The starting design is an antibody Fv modelled against a helical surface of ribosome recycling factor from unclassified Enterobacteriaceae. All structures and outcomes described here are computational predictions, and none comes from a binding assay.

Target sequence: MDNNIINNNKKNMKKCLDTFIKKINILSQNRLSPDLLRYVCIKLHNKLISINHISSIVLENNFTLKITPFDYKIKKNIEKSIILSNLDVTTKIIENSIYVYIPPITESRKLKILKNIKIESEQNKIHIRNIRRKSNNQIKNLLKNKQINENQKKKLYNEIQKQTILYINNIQEFYKKTEKKILC

Starting design: VH: EVQLVQSGAEVKKPGASVKVSCKASGYTFTDYSYHWVRQAPGQGLEWIGGISFLYNAAYYRRKFQGRVTMTADTSTSTVYMELSSLRSEDTAVYYCARGDFGSSLRGYPLGYWGQGTLVTVSS VL: DVQVTQSPSSLSASVGDRVTITCRSSQSIDNESGLVFLSWYLHKPGKAPQLLIYDSDLEASGVPDRFSGSGSGTDFTLTISSLQPEDFATYYCLQYYNFPATFGQGTKVEIK

Modelled complex:
């Protein structure tokens, strides 16, 4: 019962860390690839379809993707989906293709990327602390219901605190690795 | 181990400036925020302001705005607080403190403190 | 600014007594997920303040078990279950939810 709280806390904090890592990897990319667009979908016939399945996506150069829809009638729908995706890109339709441009990495853009990943890092540390509070409330309920004593509550609080520190440190270490990568 | 070591006591005349230093050691300096807190004789603790290495690098309590500047030197792991236009009511012990668990100026408790620096303002 | 008011401003107690200090904020200092941004400090003349409790109810490292915290929203409590000779000091709460961070005015715990 108390092992379930500790195990669920670890699971929830690990999920928080894994989600953070995925977001940072996307935000910190400074090379253009078709993978940048992997989550972009359009709605066709009341279904969401990935643009990968309805178009050819090729790298034109280091800063340009060329998207050629198999059905040219949907090219504007695809452009709208890219614009609405909140990627830091610009688009232009030329003939039957959508050209996606990413601005070159300047020192100003590096600083903007670093600011955004630092903000995300801090937000995820707060999310870890929220998970701790939920777990500690469950432990308090066990004490209130006399399923554990004060010494057992203290041990459980200490274990939750150890996990909290571990995952906060893991967030910080991943942020610092990413910071070094962007600055190189 | 985490340490914050402050500069020594200062005696100043009204209208002068004082610059107090706080040297950090035992950890990565830029991973945390730094705060200055004072206690005047017979008074409680008063938060003055702080700095961090996020983009909004400093915040000062309104009553000190225009008189206080907080800076850092990452090469020496040292934070500074400079208070100008000193008045007798600025006589206090000044503490630096580190915010714990993260680097934002808000949202984190003050887990580590310097030993304090007495600043005396007398004519 | 968030105002923080402590009660009482002073108290007299004997070793072994249970002591309770309250802190009230002028507005809620919880986030929407229920995380609370309130900490408690012990301060003795000539020494640096010492963090006792953070996030309302979490003990800082090395703090004796007799110290506990509780509360959310606007009402917060520090409890010392059995007062020891080293606990005669001034106690402060601090909110760190919004700028400026603000201390309570302090509660002096004196020997009876």
């Amino acid at each position: 019962m108390d092992n379930n709280i500790i195990n669920n806390n670890k699971k929830n904090m690990k999920k928080c860390l894994d989600t953070f890592i995925k977001k940072i990897n996307i935000l910190s990319q400074n090379r253009l690839s078709p993978d940048l667009l992997r989550y972009v979908c359009i709605k066709l016939h009341n279904k969401l379809i990935s643009i990968n399945h309805i178009s050819s996506i090729v790298l034109e150069n280091n800063f340009t993707l060329k998207i050629t829809p198999f059905d040219y009638k949907i090219k504007k729908n695809i452009e709208k989906s890219i614009i609405l995706s909140n990627l830091d890109v610009t688009t232009k339709i030329i003939e039957n293709s959508i050209y996606v441009y990413i601005p070159p990495i300047t020192e100003s853009r590096k600083l903007k990327i670093l600011k955004n990943i630092k903000i995300e890092s801090e937000q995820n540390k707060i999310h870890i602390r929220n998970i701790r509070r939920k777990s500690n409330n469950q432990i308090k309920n066990l004490l209130k219901n006399k399923q554990i004593n004060e010494n057992q509550k203290k041990k459980l609080y200490n274990e939750i605190q150890k996990q909290t520190i571990l995952y906060i440190n893991n967030i910080q270490e991943f942020y610092k690795k990413t910071e070094k990568k962007i600055l190189c | 181990e985490v340490q914050l070591v402050q500069s020594g006591a200062e005696v100043k005349k009204p209208g002068a400036s004082v610059k107090v230093s706080c040297k950090a050691s035992g950890y990565t300096f830029t991973d945390y925020s730094y705060h200055w807190v004072r206690q005047a004789p017979g008074q409680g603790l008063e938060w003055i302001g702080g700095i961090s290495f996020l983009y909004n690098a400093a915040y000062y309590r309104r009553k000190f705005q225009g008189r206080v500047t907080m800076t850092a030197d990452t090469s020496t792991s040292t934070v500074y607080m400079e208070l100008s236009s000193l008045r007798s009511e600025d006589t206090a012990v000044y503490y630096c403190a580190r915010g714990d668990f993260g680097s934002s100026l808000r949202g984190y408790p003050l887990g580590y403190w310097g030993q304090g620096t007495l600043v005396t303002v007398s004519s | 600014d968030v105002q923080v008011t402590q009660s009482p401003s002073s108290l007299s107690a004997s070793v072994g007594d249970r002591v309770t200090i309250t802190c009230r904020s002028s507005q809620s200092i919880d986030n929407e997920s229920g995380l609370v941004f309130l900490s408690w400090y012990l301060h003795k003349p000539g020494k640096a303040p010492q963090l006792l409790i953070y996030d309302s109810d979490l003990e800082a490292s090395g703090v004796p078990d007799r110290f506990s915290g509780s509360g959310s929203g606007t009402d917060f409590t520090l409890t010392i279950s059995s007062l020891q000779p080293e606990d005669f000091a001034t106690y402060y709460c601090l909110q760190y939810y919004n700028f400026p961070a603000t201390f309570g005015q302090g509660t002096k715990v004196e020997i009876k």

Binder residues are labelled VH or VL, and unlabelled residues belong to the target. Numbering runs sequentially along each chain and follows no antibody scheme.

CDR-H3 hydrogen-bonds to E122 and R129, while CDR-H2 rests against K115 and K118, and VH D31 reaches Q172 and K176. CDR-L1 lies along R129, N130 and R133. Nearby, VL D55, VL D57 and VL D65 form salt bridges with a basic patch comprising R129, R132, K140 and K154. Each round mutates the parent sequence, meaning the best design so far, and is judged against it.

## Round 1: VH 108 and VL 59

Two mutations are made together, Y to R at position 108 of VH and E to W at position 59 of VL. VH Y108 hydrogen-bonds to E122 and lies against R129, whereas VL E59 has no consistent target contact.

The pair is predicted to be deleterious and is dropped. No reliable pose emerges. An arginine beside R129 could be repelled, but the two effects cannot be separated.

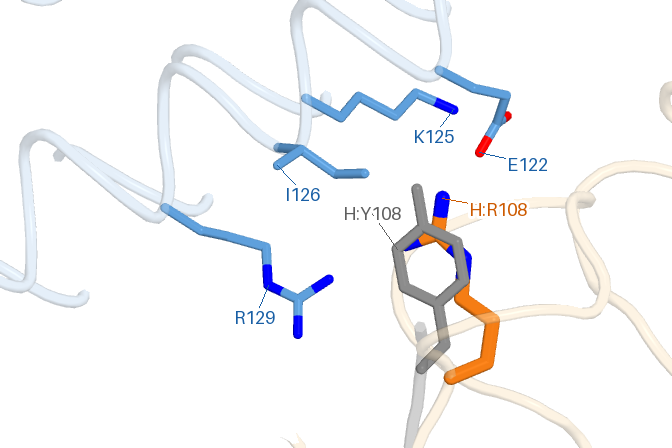
Y to R at VH position 108, overlaid on the parent pose near E122, K125, I126 and R129, with the old side chain gray, the new one orange and target residues blue. Each close-up shows one of several predicted models, with close polar atoms joined by dashes; the text follows the consensus of the predictions, so the two can differ.

## Round 2: VL 58

The mutation is L to Y at position 58 of VL, in CDR-L2, where the leucine sits against R132 and Y157.

By the model, the variant is less likely to bind, so the parent sequence stands. Its placement on the target is uncertain, though a plausible reading is that the aromatic ring needs more room than this site offers.

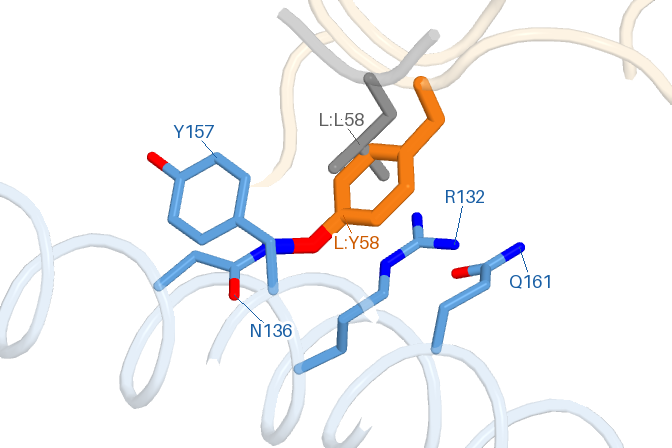
L to Y at VL position 58, with R132, N136, Y157 and Q161.

## Round 3: VL 96

In CDR-L3, Y to N at position 96 of VL replaces a tyrosine that only grazes R129.

The calculation disfavors the change, which is not kept. The variant has no dependable pose, and so slight a contact hardly explains the result. The ring may help support the neighboring binding loops.

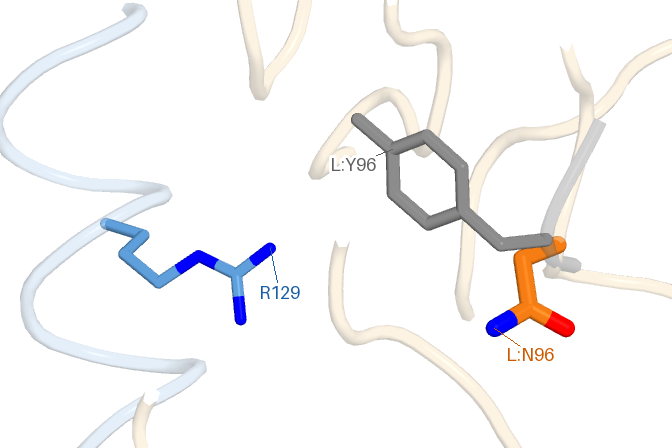
Y to N at VL position 96, with R129.

## Round 4: VH 55

This round tests Y to I at position 55 of VH, a CDR-H2 residue that leans on K115.

The mutation is predicted to destabilize the complex and is discarded. The model cannot place the variant with confidence. A β-branched side chain may sit poorly in this loop, although no contact establishes that.

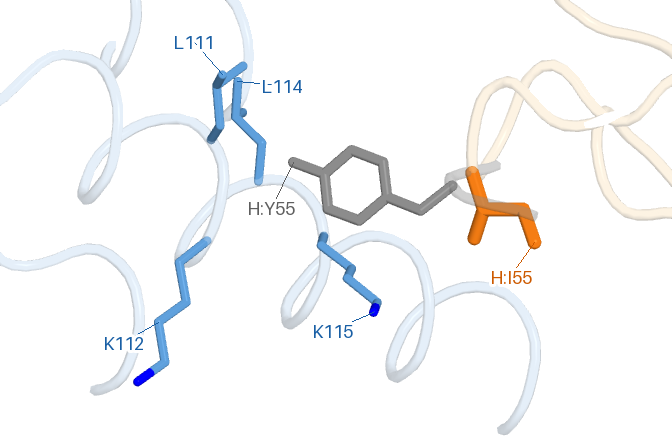
Y to I at VH position 55, overlaid on the parent pose near L111, K112, L114 and K115.

## Round 5: VL 58

The leucine against R132 and Y157 is changed again, this time by L to V at position 58 of VL.

The calculation strongly favors this variant, and it becomes the parent sequence. VL V58 keeps the contact with R132 and gives up Y157, while the framework residue VL G71 gains a backbone hydrogen bond to R133. Together with the tyrosine result, this suggests that a compact hydrophobic side chain lets VL settle better against the helix.

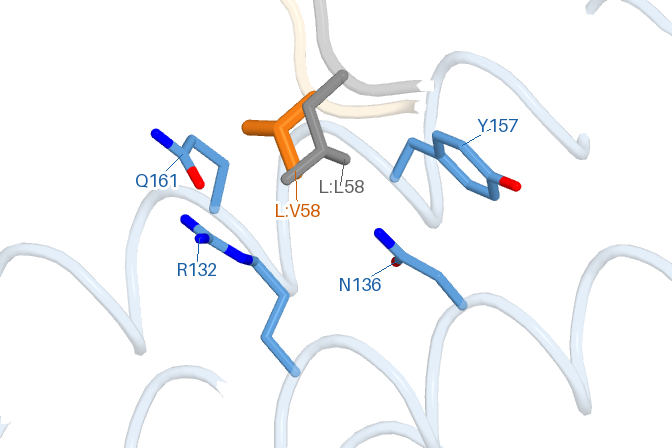
L to V at VL position 58, with R132, N136, Y157 and Q161.

## Round 6: VH 108 and VL 57

Y to H at position 108 of VH is combined with D to W at position 57 of VL. The tyrosine engages E122 and R129, and the aspartate now forms salt bridges with both R133 and K140.

The combination is predicted to be strongly deleterious and is set aside. No trustworthy pose is obtained. Tryptophan cannot replace the charge pairing, and histidine may fall short of E122, so either or both could be responsible.

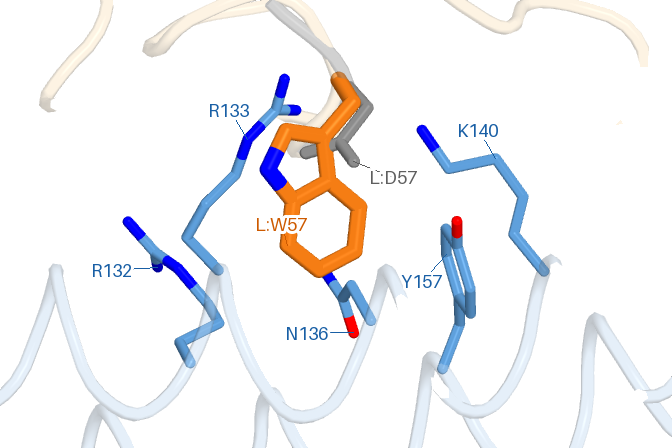
D to W at VL position 57, overlaid on the parent pose near R132, R133, N136, K140 and Y157.

## Round 7: VL 98

N to H at position 98 of VL alters a CDR-L3 residue with no persistent contact to the target.

The model rates the variant less likely to bind, and the asparagine stays. The histidine makes no lasting contact either, yet the Fv adopts a different pose. Direct contacts do not account for this outcome.

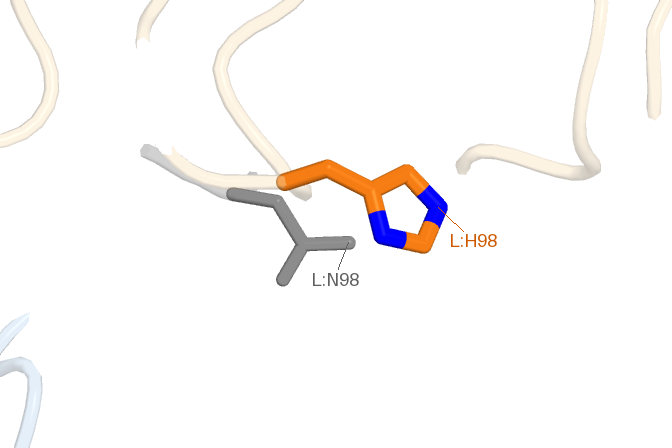
N to H at VL position 98, with the parent binder overlaid on the new pose and no target residue near enough to draw.

## Round 8: VL 36

In CDR-L1, V to A at position 36 of VL trims a side chain that just brushes R133.

The mutation is predicted to stabilize the complex and is carried forward. The alanine still only skims R133, but VH F101 now meets I165 and VL F37 meets I126, while VH T30 loses a backbone hydrogen bond to K118. The benefit appears indirect, perhaps because a smaller residue lets the loops bring these rings onto hydrophobic surface.

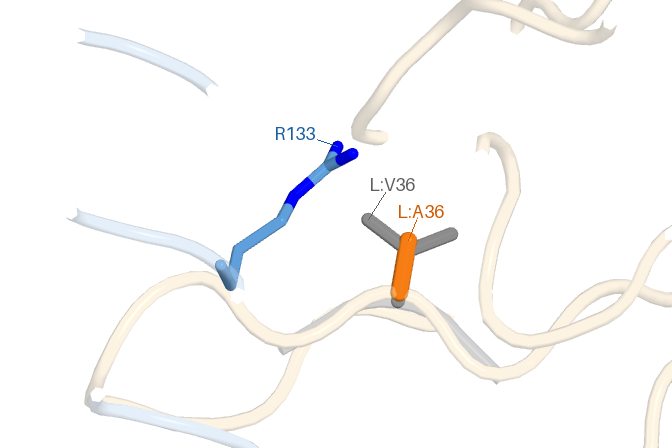
V to A at VL position 36, with R133.

## Round 9: VH 55 and VL 54

The mutations are Y to F at position 55 of VH and Y to I at position 54 of VL. VH Y55 rests on K115 and I119, and the framework residue VL Y54 hydrogen-bonds to R132 and Q161.

The calculation strongly disfavors the pair, and neither is retained. The binding geometry is unresolved. Isoleucine cannot form the side-chain hydrogen bonds of VL Y54, a plausible cost, but the VH mutation may also contribute.

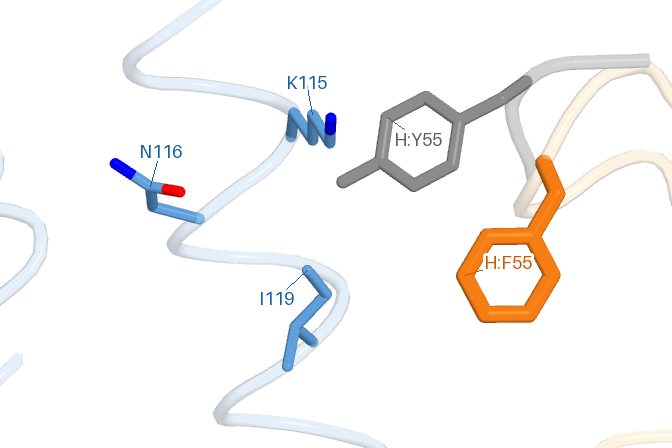
Y to F at VH position 55, overlaid on the parent pose near K115, N116 and I119.

## Round 10: VH 103

S to Y at position 103 of VH replaces a CDR-H3 serine that holds E122 through backbone and side-chain hydrogen bonds.

By the model, this variant is much less likely to bind, and it is dropped. The tyrosine keeps only the backbone bond and lies against K118. The pose shifts and VH F101 leaves I165, suggesting that the ring is too bulky to fit without displacing the loop.

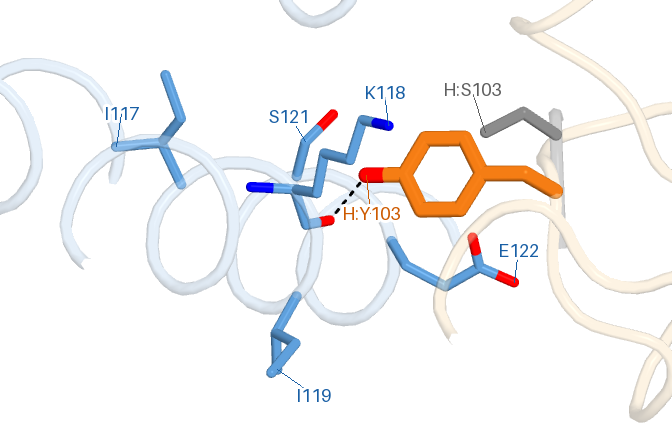
S to Y at VH position 103, with I117, K118, I119, S121 and E122.

## Round 11: VL 55

The mutation is D to G at position 55 of VL. This CDR-L2 aspartate forms salt bridges with R129 and R132.

The change is predicted to destabilize the complex greatly, so the aspartate remains. No convincing pose is found. The likeliest cause is the loss of a carboxylate that pairs with two arginines at once, possibly compounded by the flexibility of glycine.

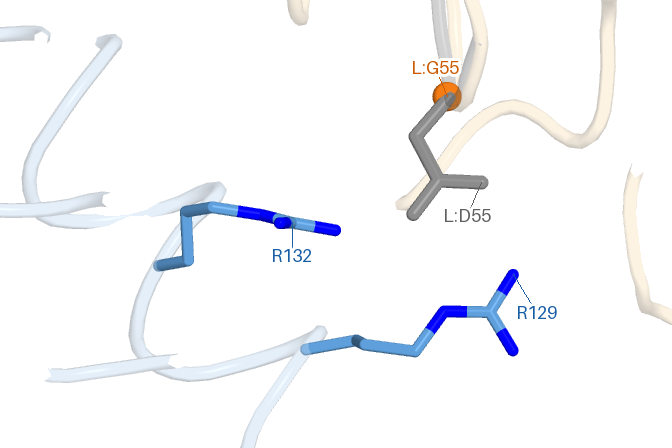
D to G at VL position 55, overlaid on the parent pose near R129 and R132.

## Round 12: VH 104

S to H at position 104 of VH changes a CDR-H3 serine that sits against E122 and makes a backbone hydrogen bond to it.

The mutation is predicted to be neutral, leaving the parent sequence unchanged. The histidine makes only marginal contact with E122, and VL F37 parts from I126. Neighboring residues may hold E122 well enough to absorb the change.

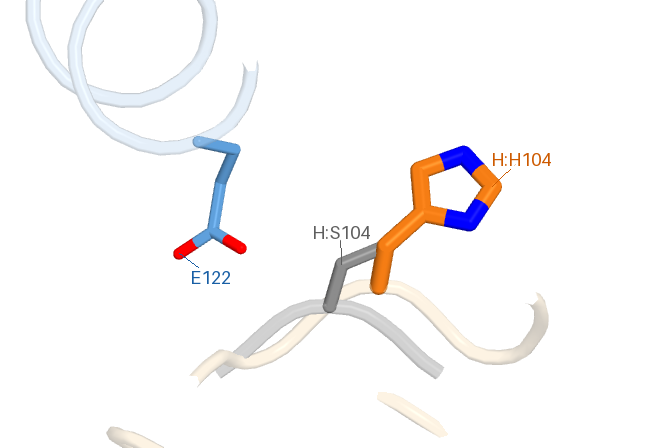
S to H at VH position 104, with E122.

## Round 13: VH 55 and VL 33

Y to P at position 55 of VH accompanies S to G at position 33 of VL. The tyrosine contacts K115 and I119, and the CDR-L1 serine touches and hydrogen-bonds to N130.

The pair is predicted to be beneficial, and both enter the parent sequence. VH P55 has no stable target contact, and VL G33 only brushes N130 and K134. VL L35 gains a backbone hydrogen bond to N130, while VL E59 loses a salt bridge with K154. Glycine may let CDR-L1 lie closer to the helix, and proline may stiffen CDR-H2, but neither can be credited alone.

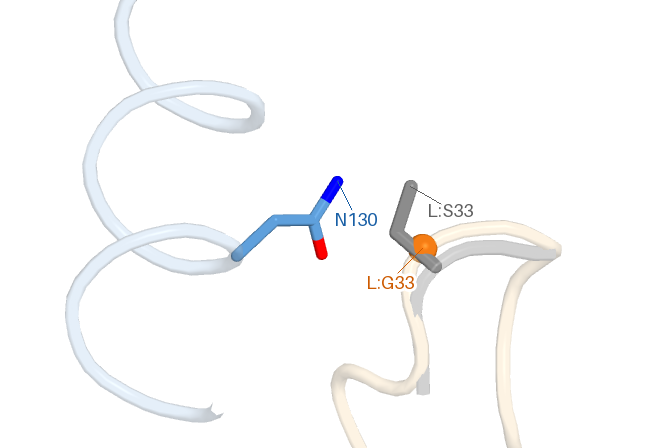
S to G at VL position 33, with N130.

## Round 14: VH 54 and VL 35

This round pairs L to E at position 54 of VH with L to E at position 35 of VL. VH L54 rests on K118, while VL L35 covers I126 and R129 and has a backbone hydrogen bond to N130.

The calculation strongly disfavors the variant, and both leucines stay. Its pose is undetermined. Although the surface is basic, glutamate at one or both sites may sacrifice nonpolar packing and be costly to remove from water.

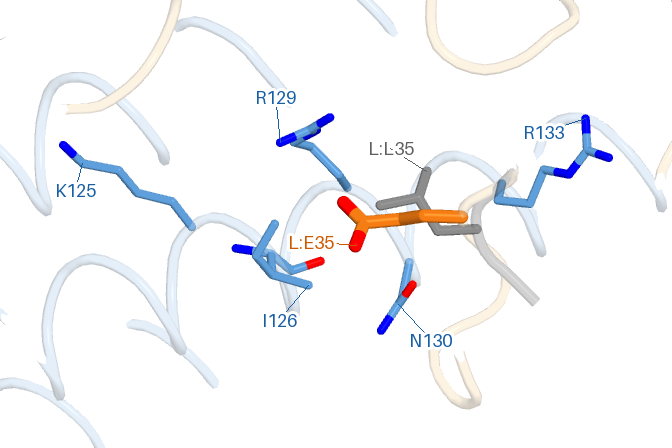
L to E at VL position 35, overlaid on the parent pose near K125, I126, R129, N130 and R133.

## Round 15: VH 103

S to D at position 103 of VH replaces the serine that now hydrogen-bonds to K118 as well as E122.

The effect is predicted to be neutral, and the serine is retained. The aspartate keeps the backbone bond to E122 and settles against K118 in a salt bridge. VH L54 gains contact with K115, and VH F101 trades its packing against I165 for a backbone hydrogen bond to K125. These gains and losses seem to cancel.

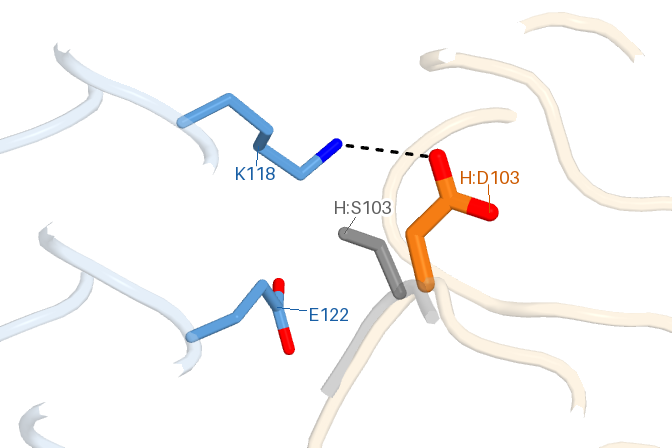
S to D at VH position 103, with K118 and E122.

## Round 16: VH 107

In CDR-H3, G to N at position 107 of VH adds a side chain to a residue that makes a backbone hydrogen bond to R129.

By the model, the variant is about as likely to bind as the parent sequence, which is kept. The backbone bond survives, the asparagine touches I126, and VH P55 reaches K115. There appears to be room here, but the added contacts bring no clear predicted gain.

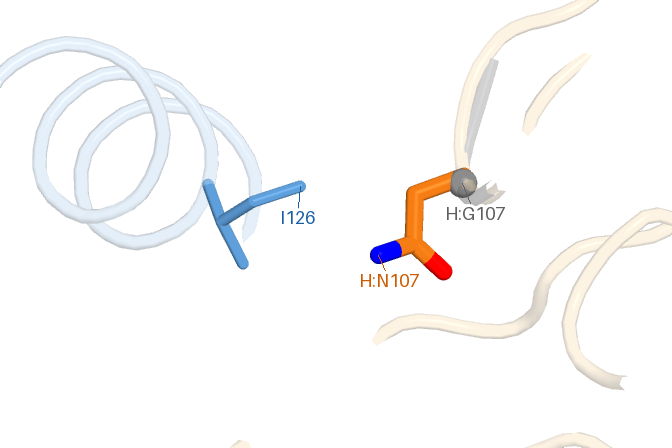
G to N at VH position 107, with I126.

## Round 17: VL 34

G to E at position 34 of VL changes a CDR-L1 glycine that makes a backbone hydrogen bond to R133.

The mutation is predicted to be strongly deleterious and is not adopted. The glutamate preserves that bond and also touches and hydrogen-bonds to N130. However, VL N31 loses its hydrogen bond to N130, and VL D57 loses its salt bridge with R133. The new side chain may disrupt an existing network worth more than the contacts it adds.

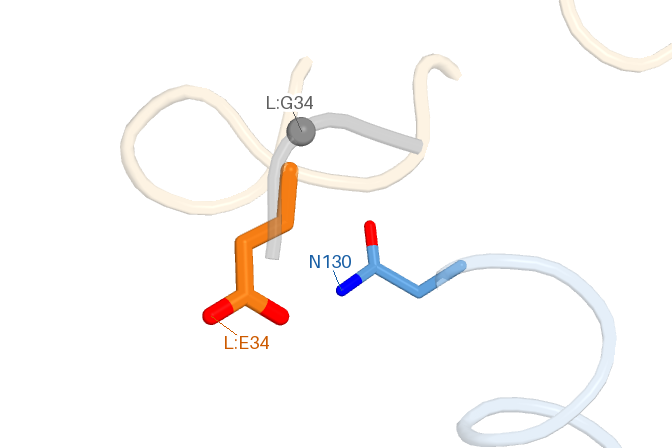
G to E at VL position 34, with N130.

## The resulting design and its interface

The best design is the parent sequence established in round 13. It carries Y to P at position 55 of VH and, in VL, S to G at position 33, V to A at position 36 and L to V at position 58. By the model it is far more likely to bind than the starting design, and its interface is predicted with confidence.

Final design: VH: EVQLVQSGAEVKKPGASVKVSCKASGYTFTDYSYHWVRQAPGQGLEWIGGISFLPNAAYYRRKFQGRVTMTADTSTSTVYMELSSLRSEDTAVYYCARGDFGSSLRGYPLGYWGQGTLVTVSS VL: DVQVTQSPSSLSASVGDRVTITCRSSQSIDNEGGLAFLSWYLHKPGKAPQLLIYDSDVEASGVPDRFSGSGSGTDFTLTISSLQPEDFATYYCLQYYNFPATFGQGTKVEIK

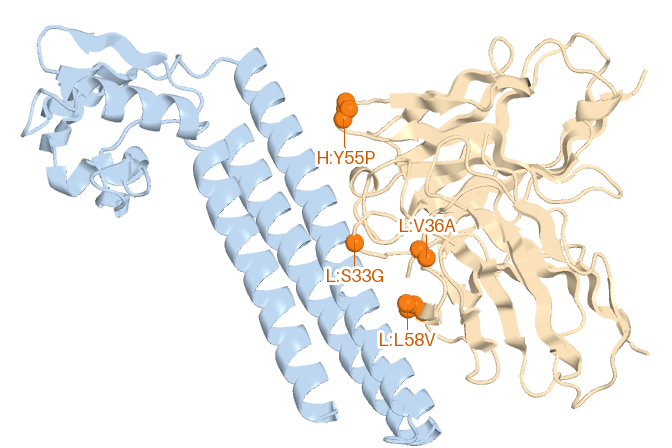
The whole final complex, with the target pale blue, the binder pale orange and side chains that differ from the start as orange spheres.

The predictions favor a binder that meets this basic helical surface with well-placed carboxylates. The clearest case is VL D55, paired with R129 and R132. It is joined by VL D57 at R133 and K140, VL D65 at K154 and VH D31 at K176, though the last two are untested. VH Y108 links E122 with R129, and VL Y54 links R132 with Q161. Nonpolar contact comes from VL L35 and VL F37 on I126, VH F101 on I165 and VH L54 on K118. The case for keeping these tyrosines, these leucines and VL D57 rests on paired mutations.

Around these anchors, the calculation prefers small residues: valine at VL 58, alanine at VL 36, glycine at VL 34, and serine or aspartate at VH 103. Glycine at VL 33 and proline at VH 55 are favored as a pair, while histidine at VH 104 and asparagine at VH 107 are merely tolerated. The predictions argue against tyrosine at VL 58 or VH 103, isoleucine at VH 55, glutamate at VL 34, and exchanging both VH L54 and VL L35 for glutamate. They also favor keeping VL Y96 and VL N98, even though these make little or no direct contact with the target.